# Side-chain swaps in a minibinder against a Paludibacterium cupin domain

The starting design was an 86-residue minibinder with three helices, modelled against a cupin domain from Paludibacterium.

Target sequence: MQTINVFYPPPGTFDLQAGIHIAALACCGALTFYLTDIPPHGSVNAHSHRQGDEIYLILNGEGCLYSQAQGTATLSTPLRAGDLLRIPSGHAHQLVNLGEQPLRLLFVCPNSHLSHDRIMHPNLRDPIP

Starting binder sequence: SFVAGLSPEQRELYDKFEVAADALQDLSNQLQAIQNAMVAANGGVELKGERRRKYLATYKRINEIRAIMEANGMLEIGEMEKEAAQ

Structure prediction before any mutation:
């Protein structure tokens, strides 16, 4: 078995649809652990998944998760280092880095969420002046 | 194969997509390298000084290329390739 240090992740892939660089870390059953950095004032493009929840764990920085369950108003949830969040399937979500430092997070999901089980949505975030 | 099934118009777009996607991957690797250098130097992920300027300039370039790809329909052909690979 090999260790992976989340502060020295393996090489990743730029995910064109999500708009972020993603490094795969490890699998545990049906779930894969991924690492990403969202640059200052950057964001993940808004999306949802039909099956399976996601876990976000903020490792460094701070930001805001914009989310929307079908038929409801968009919610904003502030996040900072140490916060863990479960995103239920079907909820559109968009993580935004409102800070001046990279927002680093571990996220956990089925690998299908990065491929055929990803539905793109219009922006959920408010415009930043 | 995926490429063999493309029309001439799709093939021209795919060739441009490949060039742009490679550029994005290279720039994204540069962002990760800058981040790793900051961790090694400071024991954390905090961007400072010249490394911060280089990081933000690289990210700006990524966004410029992404905007061009989106305006020219390149994201769609990339998703088609990804779907075909499954």
């Amino acid at each position: 078995m090999q260790t992976i240090n989340v502060f020295y992740p393996p090489p990743g892939t730029f995910d064109l649809q999500a708009g972020i660089h993603i490094a795969a870390l490890a699998c545990c059953g049906a779930l894969t652990f991924y690492l990403t950095d969202i640059p200052p004032h950057g964001s993940v493009n808004a999306h949802s998944h039909r099956q399976g929840d996601e876990i976000y764990l903020i490792l460094n920085g701070e930001g805001c998760l914009y989310s929307q369950a079908q038929g409801t108003a968009t919610l904003s949830t502030p996040l900072r280092a140490g916060d863990l969040l479960r995103i239920p399937s079907g909820h559109a979500h968009q993580l935004v880095n409102l800070g001046e430092q990279p927002l680093r997070l571990l996220f956990v999901c089925p690998n299908s969420h990065l491929s055929h089980d990803r539905i793109m949505h219009p922006n959920l975030r408010d415009p930043i002046p | 194969s995926f490429v063999a099934g493309l029309s001439p118009e799709q093939r021209e777009l795919y060739d441009k997509f490949e060039v742009a996607a490679d550029a994005l991957q290279d720039l994204s690797n540069q962002l990760q390298a800058i981040q790793n250098a900051m961790v090694a130097a400071n024991g954390g992920v905090e961007l400072k000084g010249e490394r911060r300027r280089k990081y933000l300039a690289t990210y700006k370039r990524i966004n410029e290329i992404r905007a061009i790809m989106e305006a020219n329909g390149m994201l769609e052909i990339g998703e088609m390739e990804k779907e075909a690979a499954q």

The binder's first helix ran along the target's N-terminal stretch, from Tyr8 to Leu16, and reached target His21. The following loop met target Phe7, Asn60, Gln101 and Pro102. Helix 2 crossed target Pro39 and Pro40 on its way back to Phe14 and Leu16, while helix 3 and the tail extended to target Leu114 and His116.

All structures and effects on binding described here were computed, not measured. Each trial made one swap in the template, meaning the best design up to that point.

## Trial 1: Tyr55Arg

The helix 2 swap Tyr55Arg in the binder greatly weakened predicted binding. Tyr55 had rested against target Pro39, Pro40 and Pro102, whereas the arginine variant could not be placed reliably. Aromatic rings stack well on prolines, and a flexible, charged side chain was probably a poor substitute on this nonpolar patch. The starting design remained the template.

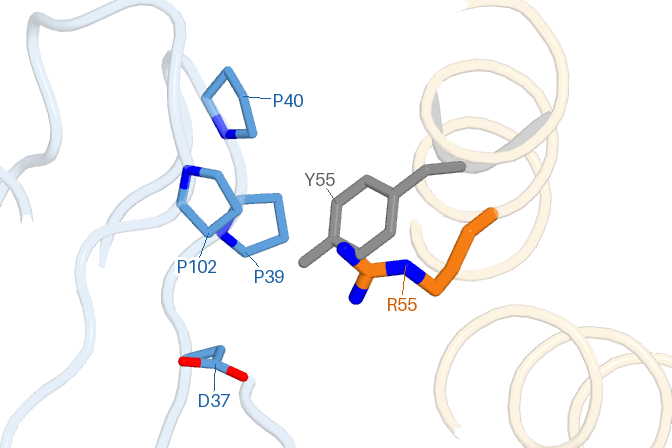
Tyr55Arg laid onto the template's pose near target Asp37, Pro39, Pro40 and Pro102, with the old side chain gray, the new one orange and target residues blue. Each close-up shows one of several predicted models, with close polar atoms joined by dashes; the text follows the consensus of the predictions, so the two can differ.

## Trial 2: Ser28Ile

In the Ser28Ile variant, predicted recognition of the target was poorer. Ser28, in helix 1, had touched target Phe14 and His21 and hydrogen-bonded to the histidine. Isoleucine kept the packing but had no hydroxyl for that bond.

Elsewhere, binder Arg66 gained contact with target Leu16 as binder Phe17 lost it. Binder Gln25 lost its hydrogen bond to the target Phe14 backbone, and binder Glu79 approached the like-charged target Asp15. The branched side chain seemed to disturb a close polar fit, and serine stayed.

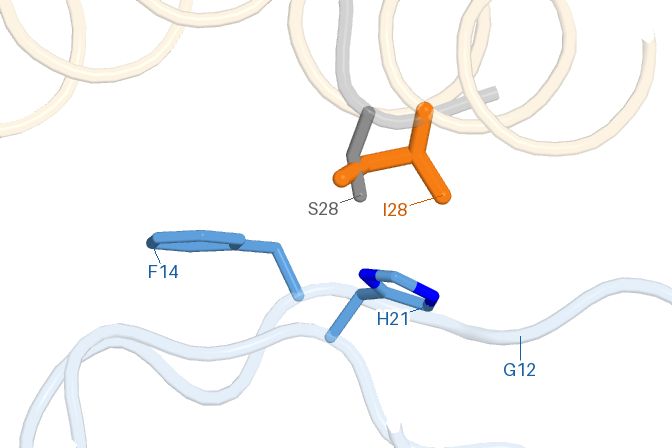
Ser28Ile beside target Gly12, Phe14 and His21.

## Trial 3: Ser28Leu

With Ser28Leu, the binder was predicted to hold the target far less tightly. No trustworthy arrangement of the complex emerged, so the new contacts were unknown. Like isoleucine, leucine added bulk and could not replace the hydrogen bond to target His21, though this did not explain why it fared so much worse. The swap was dropped.

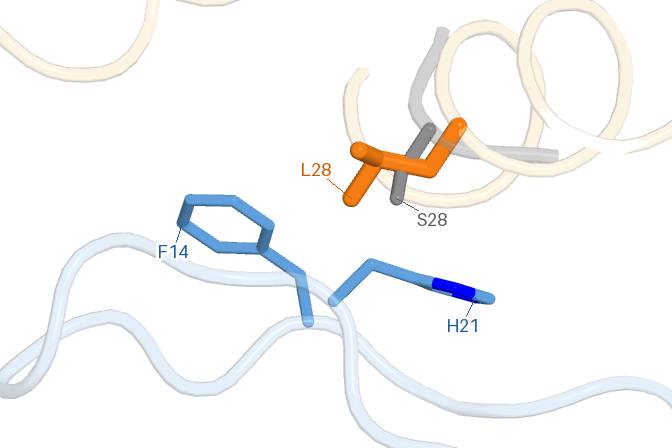
Ser28Leu with target Phe14 and His21.

## Trial 4: Phe17Tyr

The conservative swap Phe17Tyr in helix 1 left predicted binding about as it was. Both rings lay against target Leu16, and the added hydroxyl found no partner on the target. Binder Val45 lost touch with target Phe7 and Asn60 at no evident net cost. The template kept phenylalanine.

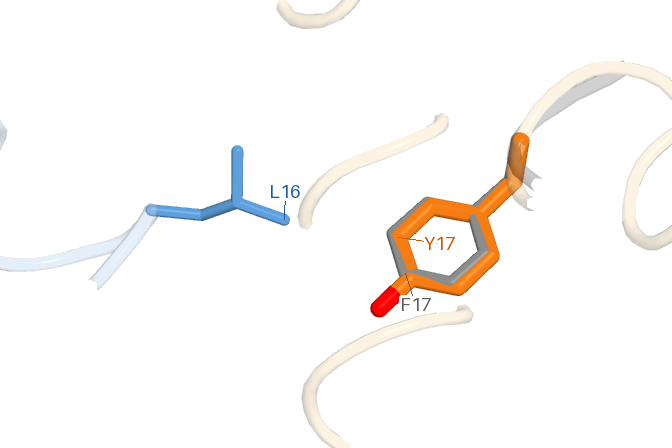
Phe17Tyr next to target Leu16.

## Trial 5: Leu31Pro

In the Leu31Pro variant, modelled recognition was much poorer. Leu31 had only grazed target Pro39, yet the variant had no dependable binding pose. Proline lacks the backbone NH that a helix uses for hydrogen bonding, so it may have distorted helix 1 between the contacts made by binder Ser28 and Gln32. Leucine was retained.

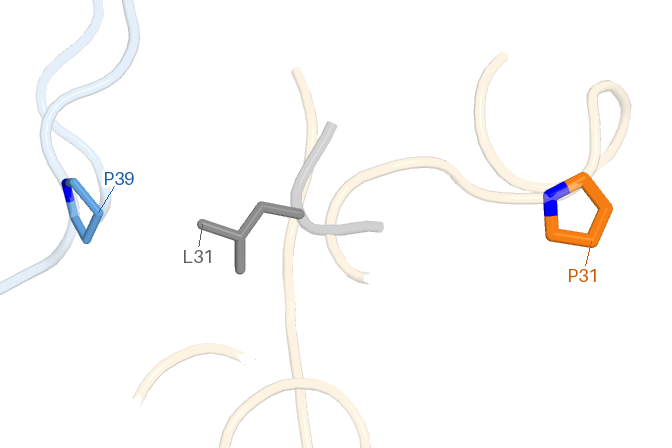
Leu31Pro overlaid on the template's pose, with target Pro39.

## Trial 6: Leu56Ile

With Leu56Ile, the binder appeared in the prediction to bind about as tightly. Leu56, in helix 2, had leaned on target Pro40, while isoleucine made no consistent contact with the target. Binder Val45 also slipped off target Phe7 and Asn60. The leucine's contact therefore seemed dispensable, but the swap offered no gain and was not adopted.

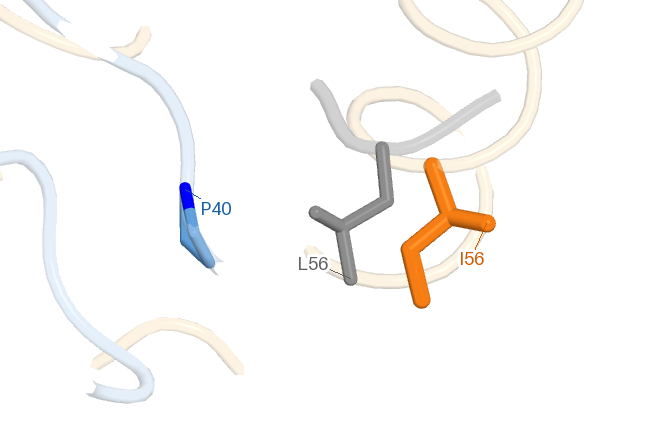
Leu56Ile near target Pro40.

## Trial 7: Met69Arg

The charge-adding swap Met69Arg in helix 2 sharply weakened computed binding. Met69 had joined binder Phe17 and Leu75 around target Leu16, and with arginine the binder's placement became uncertain. A likely reason was the cost of bringing a charge into that hydrophobic cluster. The template was unchanged.

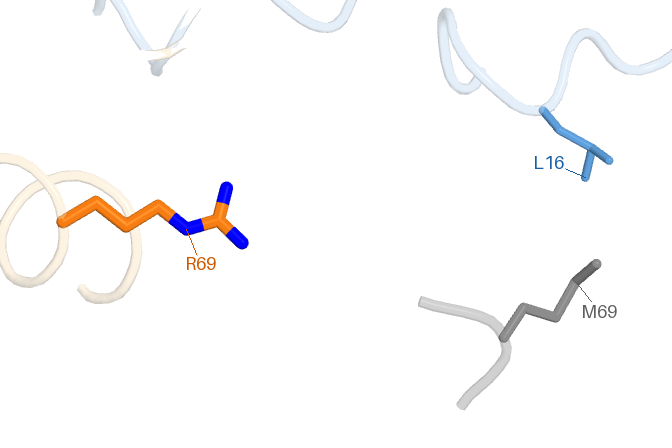
Met69Arg laid onto the template's pose beside target Leu16.

## Trial 8: Tyr55Asp

In the Tyr55Asp variant, predicted recognition was far poorer. No convincing pose replaced the one in which tyrosine covered target Pro39, Pro40 and Pro102. Both a positive and a negative residue had now failed here, suggesting that the loss of a broad, neutral ring mattered more than the sign of the charge. Tyrosine stayed.

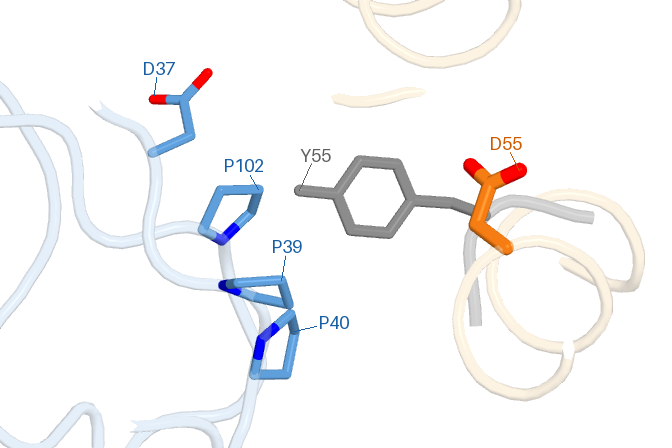
Tyr55Asp superimposed on the template's pose, with target Asp37, Pro39, Pro40 and Pro102.

## Trial 9: Leu24Asp

With Leu24Asp, the binder was expected to bind less tightly. This helix 1 position still touched target Phe14, but now offered the ring a short, charged side chain in place of a hydrocarbon, probably a poorer match.

The neighbours shifted too. Binder Gln25 traded its hydrogen bond to the target Phe14 backbone for one to His21, and binder Ser28 lost contact with Phe14. Binder Val39 moved from target Tyr8 to Phe7, and binder Arg66 gained a bond to the target Gly19 backbone. The swap was discarded.

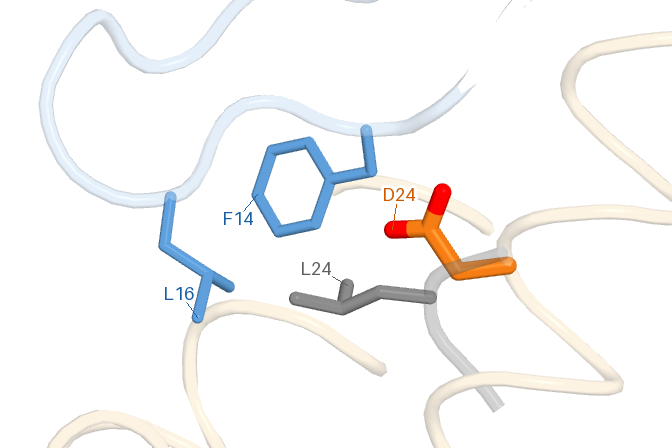
Leu24Asp with target Phe14 and Leu16.

## Trial 10: Leu31Trp

The enlarging swap Leu31Trp in the binder severely weakened predicted binding. Leucine's marginal contact with target Pro39 gave way to a complex too uncertain to interpret. The indole may have crowded either the interface or the binder's own helices. Together with the proline result, this suggested that the position needed a moderately sized, helix-friendly residue, and Leu31 remained.

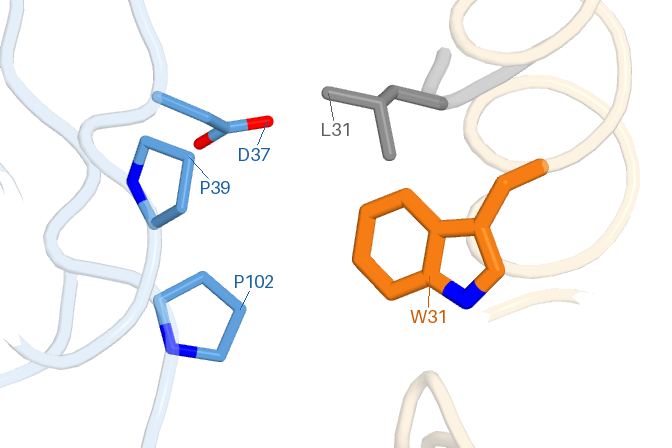
Leu31Trp laid onto the template's pose near target Asp37, Pro39 and Pro102.

## Trial 11: Ser28Arg

In the Ser28Arg variant, computed recognition was poorer. Arginine still lay against target Phe14 and His21, but bonded to the target Asp37 backbone in place of the histidine. Binder Asn36 and Val39 picked up target Tyr8 and Phe7, respectively, while binder Val45, Leu56 and Tyr59 lost their respective contacts with target Phe7, Pro40 and Gly42.

All three replacements were larger than serine and none showed its bond to His21, so either size or bonding could have been responsible. The template kept Ser28.

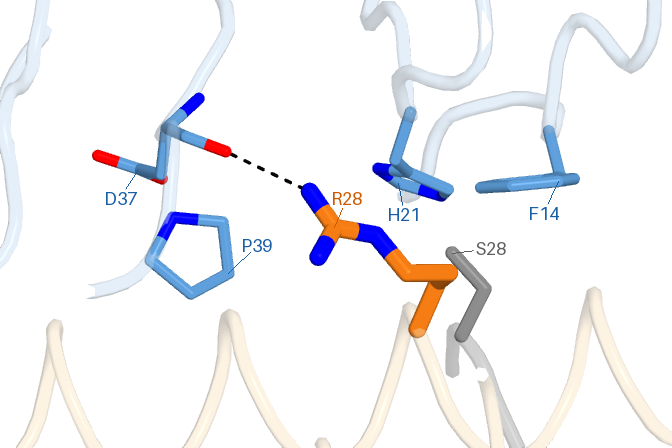
Ser28Arg among target Phe14, His21, Asp37 and Pro39.

## Trial 12: Gln86Leu

With Gln86Leu, the binder was predicted to bind about as tightly as before. Its last residue touched target His116 whether polar or hydrophobic, as might be expected of a loosely held chain end. The swap was not carried forward.

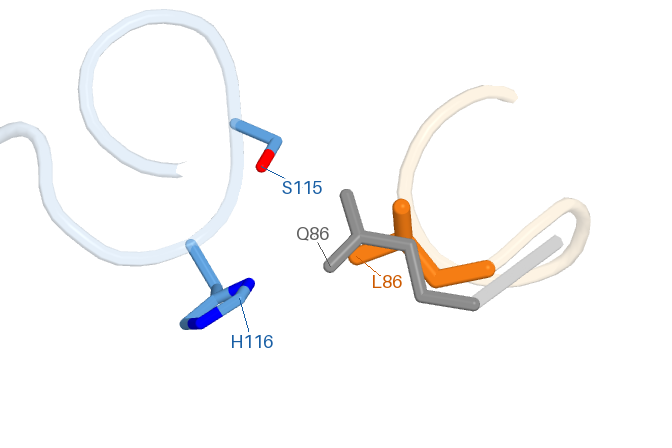
Gln86Leu beside target Ser115 and His116.

## Trial 13: Tyr59Ile

The helix 2 swap Tyr59Ile left modelled binding essentially unchanged. The binder took a different pose, however: tyrosine had met target Pro39 and Gly42, whereas isoleucine met target Met120, His121 and Pro122. The tie therefore did not show that isoleucine could do tyrosine's job at the original site. The template stayed as it was.

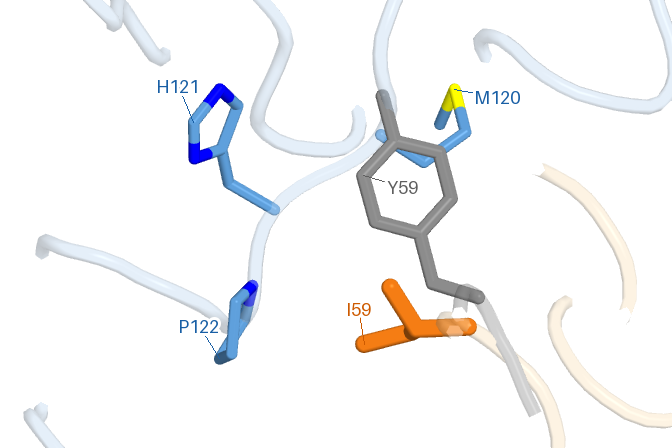
Tyr59Ile with the old binder laid onto the new pose, near target Met120, His121 and Pro122.

## Trial 14: Leu24Tyr

In the Leu24Tyr variant, predicted recognition declined. Tyrosine kept the contact with target Phe14 and also reached Leu16, but in the distant binder loop Val45 lost target Phe7 and Glu46 lost target Gln101. The larger ring may have altered how the binder was seated. Since aspartate had also done harm, a medium-sized nonpolar residue seemed the best fit, and leucine was kept.

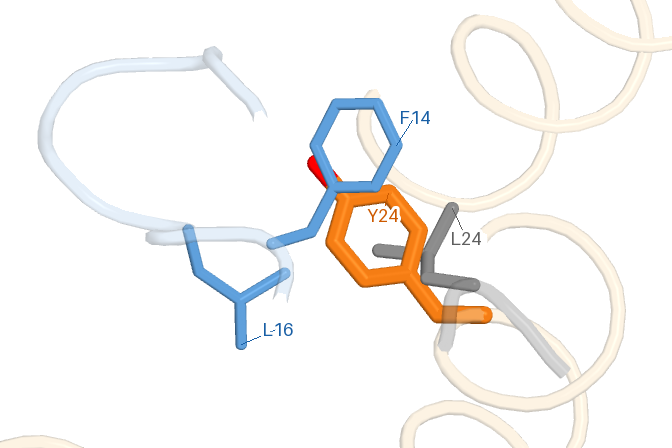
Leu24Tyr next to target Phe14 and Leu16.

## Trial 15: Val45Ile

With Val45Ile, the binder was predicted to grip the target more tightly. In the loop after helix 1, valine had touched target Phe7 and Asn60. Isoleucine held both and extended to target Pro102 and Arg104.

Its extra carbon plausibly filled spare room while preserving valine's branched shape. That apparently outweighed the loss of contacts between binder Gln35 and target Pro102, and between binder Glu46 and target Gln101. This variant became the template.

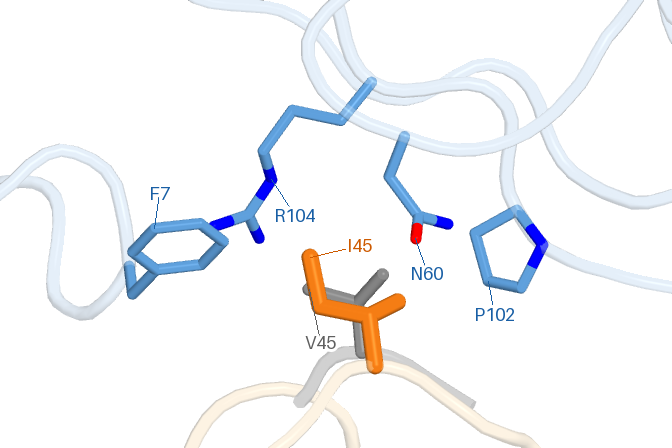
Val45Ile among target Phe7, Asn60, Pro102 and Arg104.

## Trial 16: Glu79Gln

The helix 3 swap Glu79Gln strengthened predicted binding over the Val45Ile template. Glutamate had scarcely reached target Gln17, while glutamine formed a hydrogen bond with it. An amide can donate as well as accept such bonds, and removing a negative charge may also have eased repulsion from target Asp15. The template now carried Val45Ile + Glu79Gln.

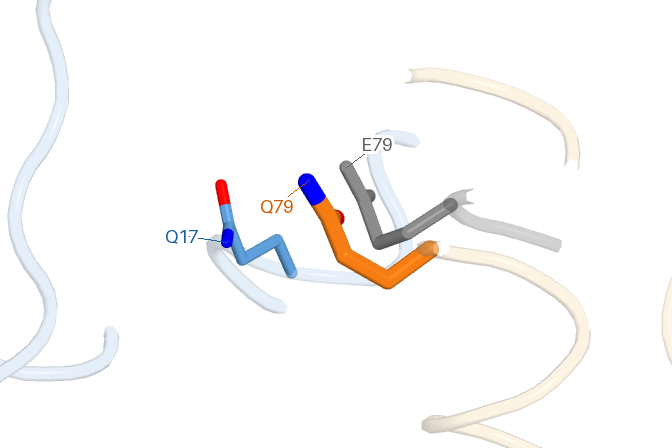
Glu79Gln beside target Gln17.

## Trial 17: Gln35Thr

In the Gln35Thr variant, computed recognition was better. In the current template, Gln35 of helix 1 had touched and hydrogen-bonded to target Asp37. Threonine bonded to target Arg104 instead.

Binder Gln32, Asn36 and Val39 gained packing against target Pro9, Tyr8 and Phe7, respectively, suggesting that the shorter side chain let the helix settle closer. The bond from binder Gln79 to target Gln17 disappeared, so it was not a fixed feature of the interface. The swap was kept.

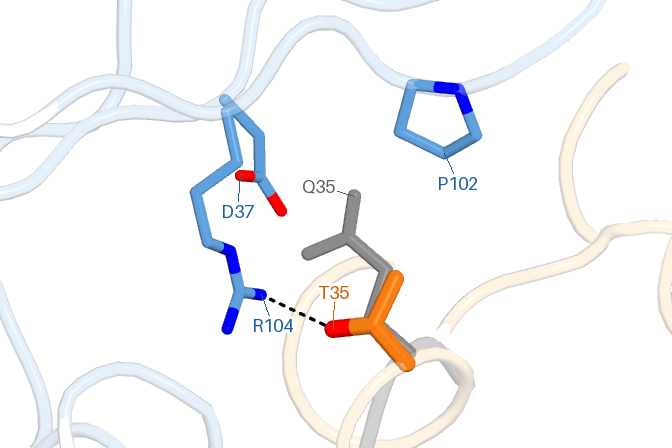
Gln35Thr with target Asp37, Pro102 and Arg104.

## Gln35Thr + Val45Ile + Glu79Gln

The best design overall carried Gln35Thr + Val45Ile + Glu79Gln. Its predicted binding was far better than that of the starting design, and its interface was modelled with confidence.

Final binder sequence: SFVAGLSPEQRELYDKFEVAADALQDLSNQLQAITNAMVAANGGIELKGERRRKYLATYKRINEIRAIMEANGMLEIGQMEKEAAQ

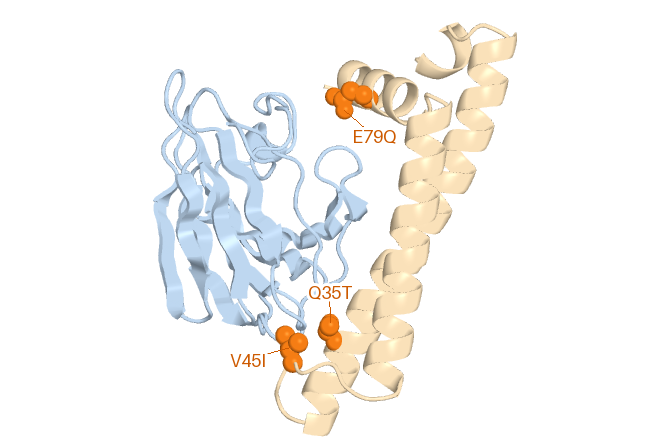
The whole final complex, with the target pale blue, the binder pale orange and the side chains from Gln35Thr + Val45Ile + Glu79Gln as orange spheres.

## What this target wants from a binder

The predictions favored well-fitted, uncharged side chains on the target's nonpolar patches. Binder position 55 did best with an aromatic ring over target Pro39 and Pro40, position 24 with leucine on target Phe14, and position 69 with methionine on target Leu16. At loop position 45, isoleucine covered the site between target Phe7 and Pro102 better than valine.

Among polar residues, they favored small hydroxyl side chains on helix 1, with binder Ser28 facing target His21 and binder Thr35 facing target Arg104, plus a neutral amide at position 79. Binder Gln25 and Gln32 bonded to the target backbone, and binder Arg52 formed a salt bridge with target Glu100, although no swap tested their importance. The swaps at binder positions 17, 56 and 86 made little difference, and the tie at 59 came with a different pose.

The predictions argued against charge at binder positions 24, 55 and 69, extra bulk at 24, 28 and 31, and proline at 31, even though the leucine there had hardly met the target.